A proline sits in a loop amid a run of aspartates and a glutamate, offering a small nonpolar ring on an otherwise acidic edge of the site. Nearby lie a hydrophobic patch and a cluster of basic side chains. The target was a carboxymuconolactone decarboxylase-like domain-containing protein from Pseudonocardiales, and the binder a 75-residue minibinder. All structures were models, and each gain, loss or retention of binding was computed rather than measured.

Target sequence: MQRSERFERGAARLAEMGGDIEDIVAPLADVAPDLATYVGEFAFGDLYTRPGLDLRQRQLVTIAALVTLGDTERQLRFHTKAALNVGVTPSEIVETVIHLLAFAGNPRVFNAMLTVKGVFAERGLLPVG

Starting binder: VELSDEILDLIEEAAELRAEGDPAYYDVRDRLRAARSAQLRRIGDPRAKSALFSLFTRRLREATGDPNADDFIAV

Predicted starting complex, target first:
Amino acid sequence: MQRSERFERGAARLAEMGGDIEDIVAPLADVAPDLATYVGEFAFGDLYTRPGLDLRQRQLVTIAALVTLGDTERQLRFHTKAALNVGVTPSEIVETVIHLLAFAGNPRVFNAMLTVKGVFAERGLLPVG
Amino acid sequence: VELSDEILDLIEEAAELRAEGDPAYYDVRDRLRAARSAQLRRIGDPRAKSALFSLFTRRLREATGDPNADDFIAV
């Protein structure tokens, strides 16, 4: 399948956050290549390139959504790294997760904080603050 | 489908660093992901592309024991 302009825009946007579109494409290539296309085009090409919120703000919104959904450890690990890569501080990420205590509850917030801590540990960013 | 020499060399380096508990392991893991992506871009056949990705993940996990060796971007 020929890659669209929307897909290439999504790949470029993902690269700005430290990701690589091949990490989505390759594992799905022999089972559901269109799913990788939808993620590349819609999530990263269309939504992540809209004006109105900058990339830092979009990462905080994404983190909040993933924490609230739960069962998203892989995605939360990536988006924690992405947030750091675009200039969100460890303290801002911690505050985002704490803020969700009022809305998503202790289990979601505790699990998310431990996931976020794991990313900070890998990058030598502990202790926070 | 075969991993490039660059990838094989980096896996060996990663395994040594992780066995020593050296945090430079994470820098080499990032370089490994970049090298894998470069090789994947040169593969057009979907079965070969998926096979390379799986082979990379298996070899890295076996060599290092890192539970996050298959760190994916998932949205």

The binder's second and third helices lay along the target's acidic stretch, Asp20 to Asp30, while its C-terminal tail reached the basic cluster and hydrophobic patch. Each step mutated the parent sequence, meaning the best binder up to that point.

## Step 1: D71W+V75I

D71W+V75I left predicted affinity essentially unchanged and was not kept. In the tail, Trp71 gave up the aspartate's salt bridges to target Arg77 and Lys81, and Ile75 retained target Phe44 but lost Val39. Those bridges may have contributed little net binding.

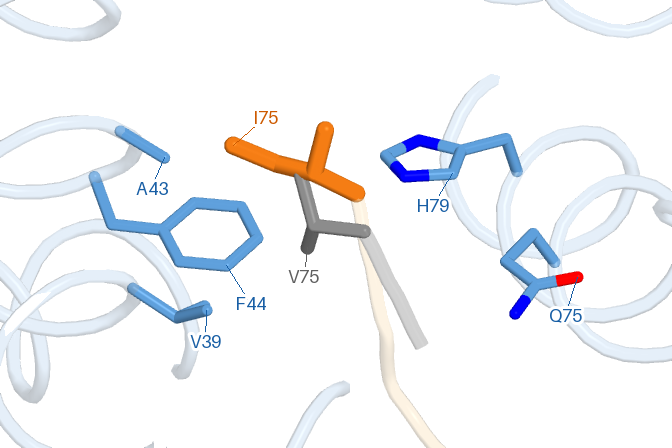
V75I, with the old side chain gray, the new one orange, and target Val39, Phe44 and Gln75 among the blue residues. In every panel, a dashed line is a polar contact in that particular model; only those that persist from model to model count as bonds in the text.

## Step 2: R29Y+A74P

With R29Y+A74P, predicted affinity held level, so the parent sequence stayed. Tyr29 on the second helix lost the arginine's salt bridge to target Glu122. The tail's Ala74 had touched target Gln75, whereas proline nestled against Leu14, Ile24, Phe44 and Phe78 and made a backbone hydrogen bond to His79. A loss and a gain may have cancelled.

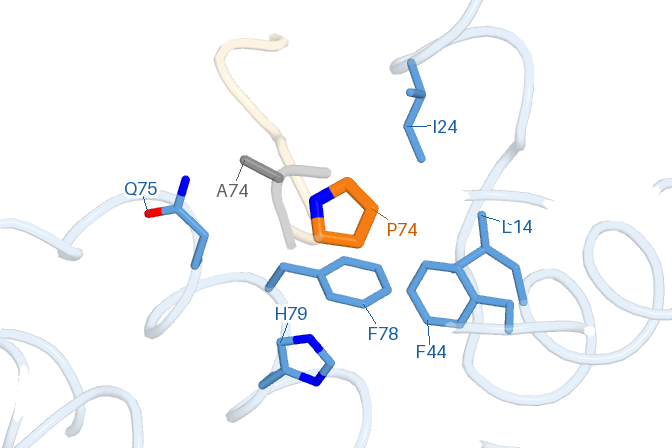
A74P among target Leu14, Ile24, Phe44, Phe78 and His79.

## Step 3: R29Y+L40Y+R41Y

R29Y+L40Y+R41Y was predicted to weaken binding severely and was discarded. On the second helix, Leu40 had rested against target Glu22 and Ala26, while Arg29 and Arg41 paired with target Glu122 and Asp20. The mutant could not be placed reliably, so lost charge pairing and crowding by the rings are only possible explanations.

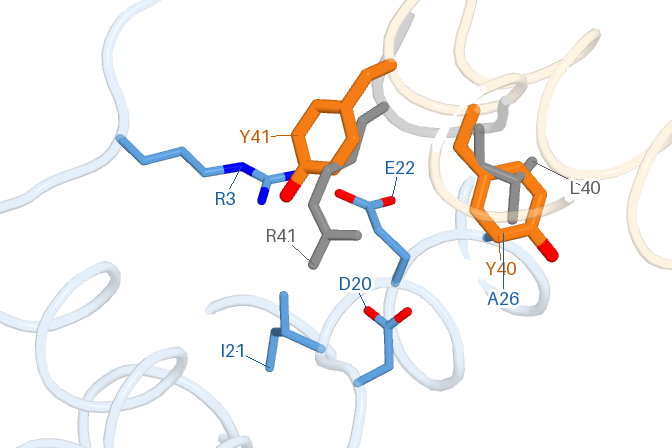
L40Y+R41Y near target Asp20, Glu22 and Ala26.

## Step 4: Y26H+F72G

Y26H+F72G increased predicted affinity and became the parent sequence. His26 on the second helix lay against target Glu122, as tyrosine had. In the tail, Gly72 gave up the phenyl ring's contact with target Pro27 and only grazed Asp23, Ile24 and Arg74. Glycine may have let the tail settle more comfortably, but this step did not separate the mutations.

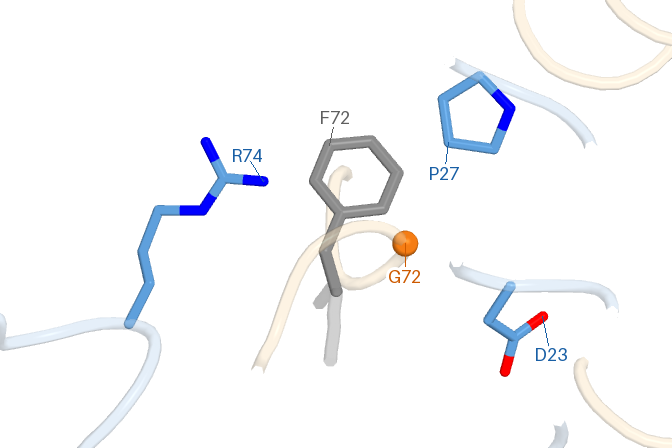
F72G beside target Asp23, Pro27 and Arg74.

## Step 5: L40Q+G72L

After L40Q+G72L, predicted affinity decreased sharply, and the pair was dropped. Polar Gln40 only brushed target Ala26, where leucine had packed, and Leu72 added bulk without gaining firm contact. Either poorer helix packing or lost tail flexibility could have been responsible.

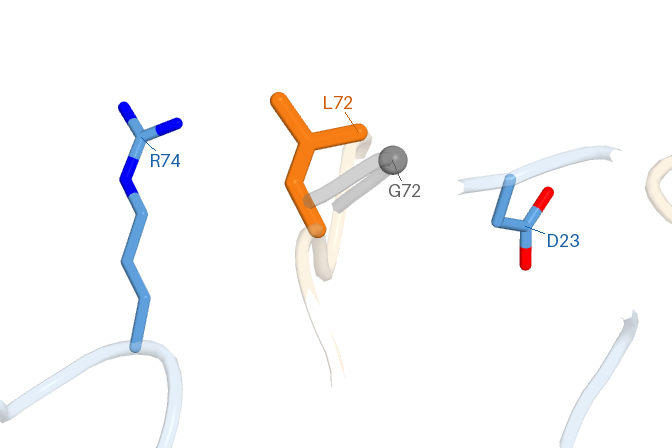
G72L near target Asp23 and Arg74.

## Step 6: L40M+R47Q+D70E

L40M+R47Q+D70E also brought a large decrease in predicted affinity and was rejected. Met40 touched target Glu22 as well as Ala26, Gln47 on the third helix made fuller contact with target Asp30, and the tail's Glu70 preserved the salt bridge to target Arg74. These contacts did not explain the loss.

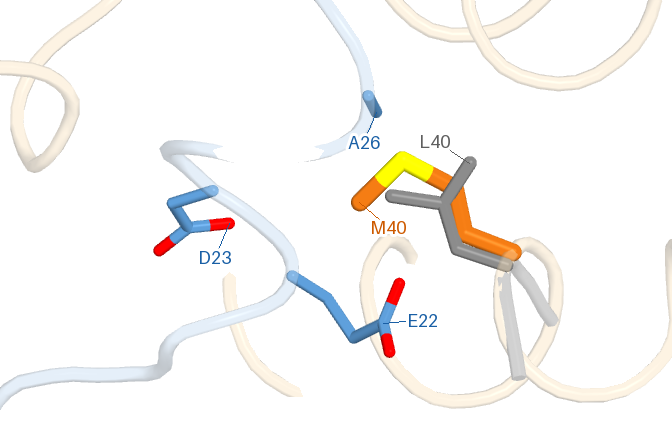
L40M beside target Glu22, Asp23 and Ala26.

## Step 7: H26Y

The reversion H26Y was predicted to strengthen binding and was kept. Both rings lay against target Glu122, but with tyrosine the binder's Arg29 regained its salt bridge to that glutamate, suggesting that the two worked together. The parent sequence now differed from the start only by F72G, so the glycine was favorable by itself.

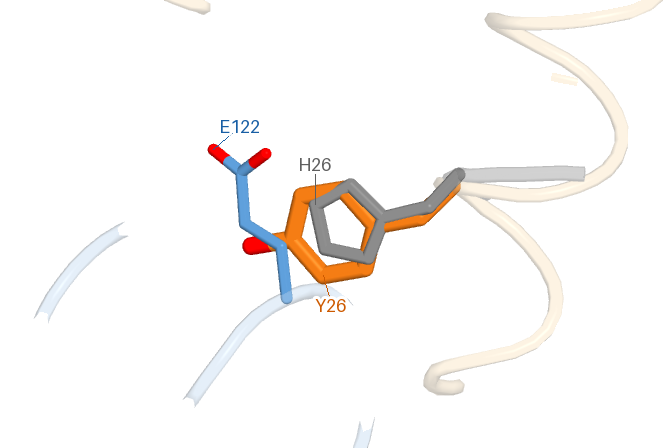
H26Y next to target Glu122.

## Step 8: P46E+F53Y+N68Q

P46E+F53Y+N68Q decreased predicted affinity and was set aside. On the third helix, Glu46 loosened the contact proline had made with target Ala29, and binder Lys49 lost its packing against target Val25 and Ala29. The tail's Gln68 only skimmed target Arg77, where asparagine had packed. Tyr53 still covered target Ala26 and Pro27, making the other two mutations likelier culprits.

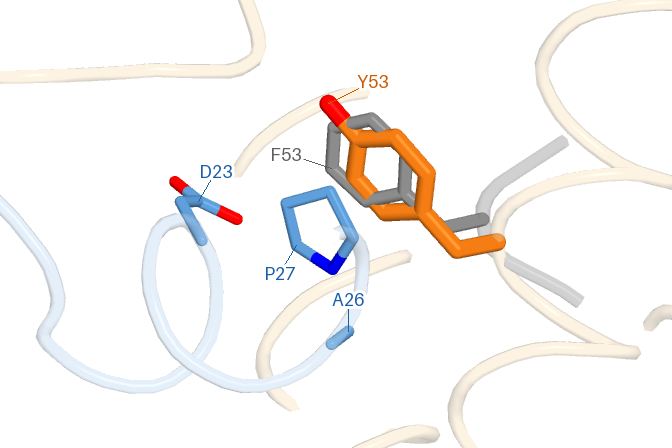
F53Y with target Asp23, Ala26 and Pro27.

## Step 9: F53M

F53M was predicted to weaken binding greatly, so phenylalanine stayed. Methionine still reached target Ala26 and Pro27, although binder Asp70 lost its salt bridge to target Arg74. Aromatic faces stack well on proline, and a flexible chain probably could not reproduce that fit.

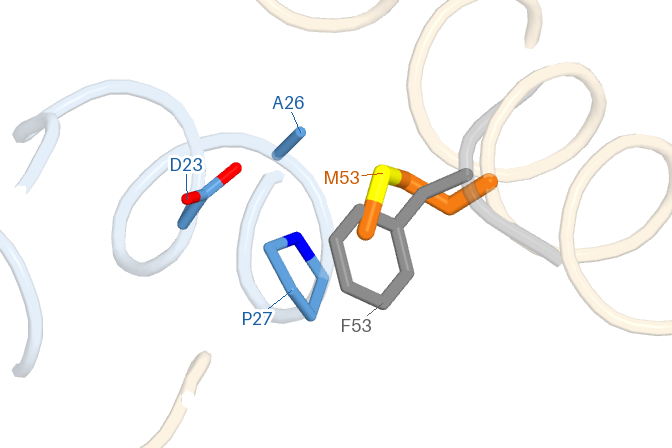
F53M beside target Ala26 and Pro27.

## Step 10: F53Q

With F53Q, predicted affinity again decreased steeply, and the parent sequence stood. Glutamine touched the same target pair, Ala26 and Pro27, but offered a polar amide to a nonpolar surface. Together with the methionine result, this suggested that the ring itself mattered.

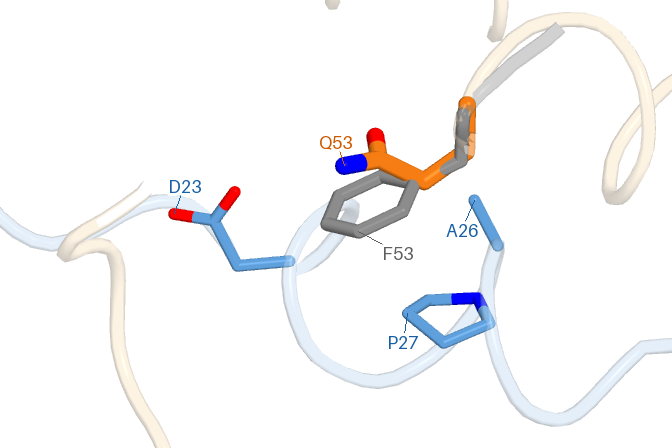
F53Q near target Ala26 and Pro27.

## Step 11: S37N

S37N increased predicted affinity and was carried forward. Serine on the second helix had touched target Asp20 and hydrogen-bonded to Asp23. Asparagine bonded to both and also contacted target Glu22. Its longer reach and two amide hydrogens likely suited these neighboring carboxylates.

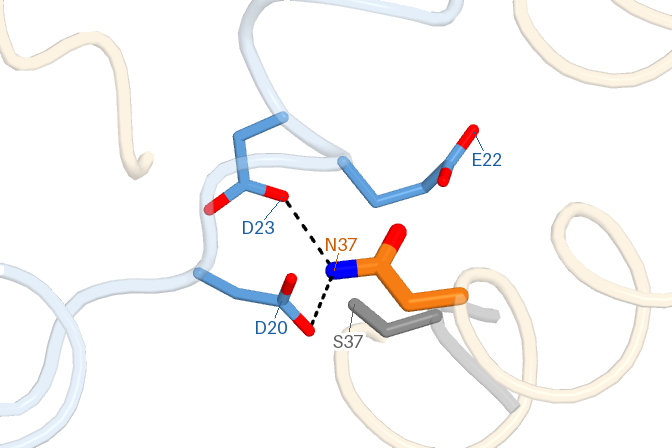
S37N among target Asp20, Glu22 and Asp23.

## Step 12: E16R

E16R made no appreciable difference to predicted affinity and was not adopted. Neither side chain at this first-helix position made lasting contact with the target, which probably explains why reversing the charge was tolerated.

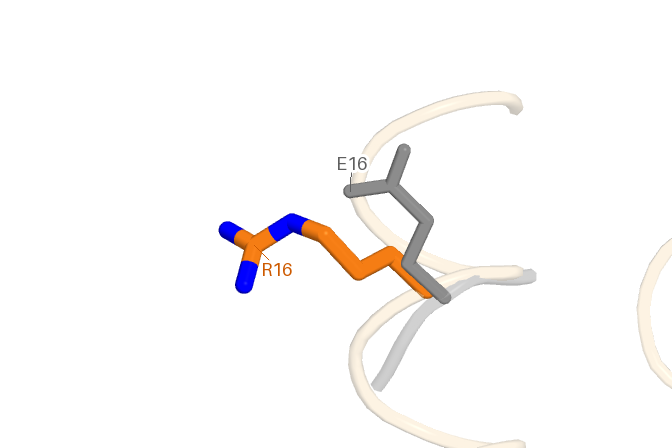
E16R, with no target residue close enough to show.

## Step 13: D70N+A74L

D70N+A74L was predicted to weaken binding and was dropped. Neutral Asn70 lost the salt bridge to target Arg74. In the parent sequence, Ala74 now sat against target Phe44 and Phe78 with a backbone hydrogen bond to His79, and leucine lost these contacts, perhaps because it was too large. Either mutation could account for the decrease.

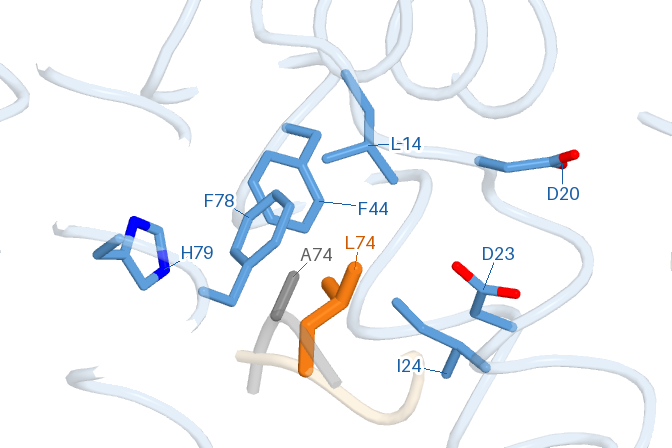
A74L with target Ile24, Phe44, Phe78 and His79.

## Step 14: Y26D

Y26D caused a large decrease in predicted affinity and was rejected. It replaced a ring resting on target Glu122 with a negative charge close to that carboxylate. Repulsion probably compounded the lost packing, and binder Asp70 also lost its bridge to target Arg74.

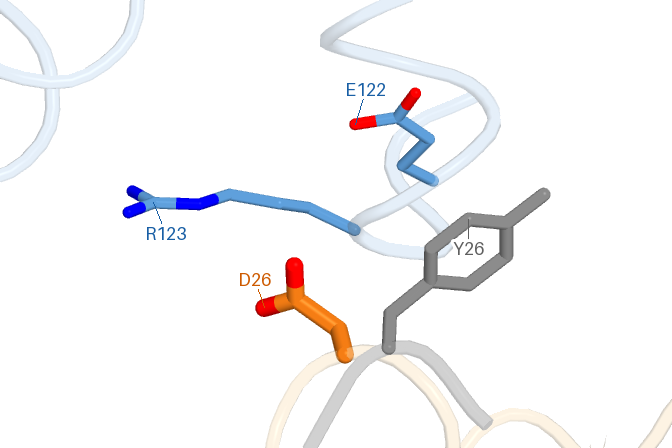
Y26D near target Glu122 and Arg123.

## Step 15: F53Y

On its own, F53Y preserved predicted affinity, leaving the parent sequence in place. Tyrosine covered target Ala26 and Pro27 as phenylalanine did. This supported the need for an aromatic ring and pointed to P46E, N68Q or both as the trouble in step 8.

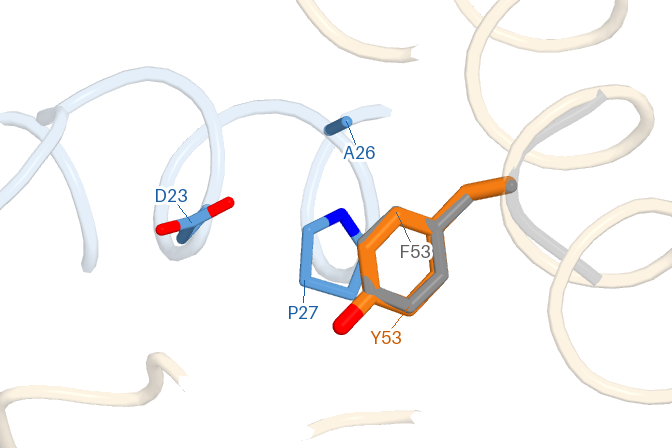
F53Y alongside target Ala26 and Pro27.

## Step 16: R29Y

When R29Y was tried alone, predicted affinity decreased, so arginine stayed. Tyrosine found no stable partner, whereas arginine had paired with target Glu122. That attraction apparently outweighed the nearby positive charges of target Arg77 and Lys81. The result also suggested that A74P had offset a loss in step 2.

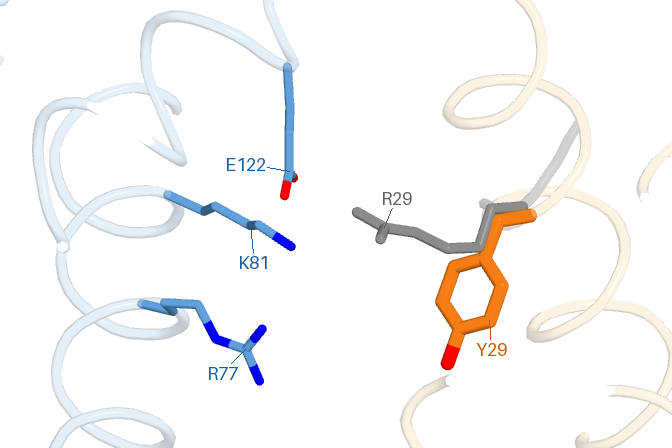
R29Y near target Arg77, Lys81 and Glu122.

## Step 17: R47V+S54H+A74P

R47V+S54H+A74P was predicted to strengthen binding and was kept. On the third helix, Val47 remained marginal to target Asp30, but His54 reached target Pro27, which serine had not, packing against it and hydrogen-bonding to its backbone. Pro74 retained the contacts with target Phe78 and His79 and exchanged Phe44 for Leu14 and Ile24. Histidine and proline were both plausible contributors, though neither was tested alone.

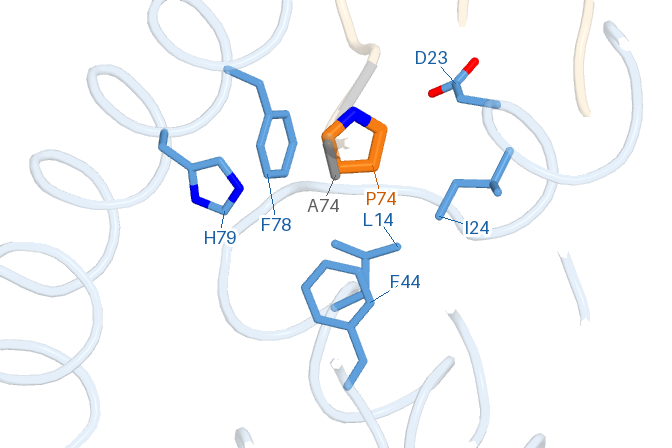
A74P among target Leu14, Ile24, Phe78 and His79.

## The final design

The best design came from step 17 and carried S37N+R47V+S54H+F72G+A74P, with a large increase in predicted affinity over the start.

Final binder: VELSDEILDLIEEAAELRAEGDPAYYDVRDRLRAARNAQLRRIGDPVAKSALFHLFTRRLREATGDPNADDGIPV

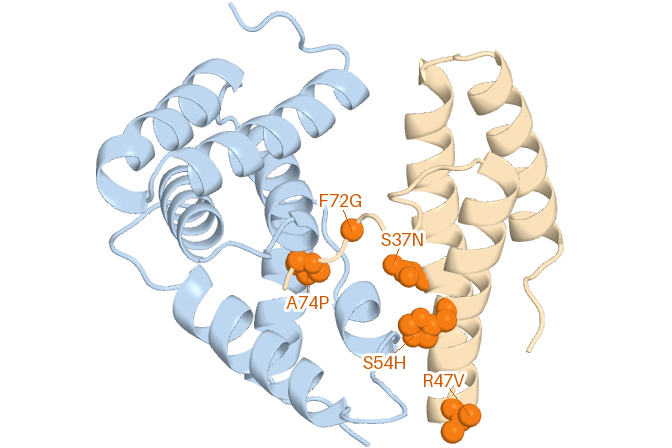
The final complex, with the target pale blue, the binder pale orange and side chains that differ from the start as orange spheres.

## What this target wants

Along the target's Asp20, Glu22 and Asp23, the predictions favored positive charges and hydrogen-bond donors. The binder supplied Arg33, Arg36, Arg41 and Lys49, with asparagine preferred over serine at 37. Target Ala26 and Pro27 called for phenylalanine or tyrosine at binder position 53, flanked in the best design by Leu40 and His54. Target Glu122 was best served by binder Tyr26 and Arg29 together. In the tail, the models favored glycine at 72 and appeared to prefer a compact residue such as proline at 74, against the hydrophobic patch.

The predictions argued against methionine or glutamine at binder position 53, aspartate at 26 and tyrosine at 29. Replacing Leu40 or Asp70 also deserves caution: every such variant decreased predicted affinity, although each carried other mutations.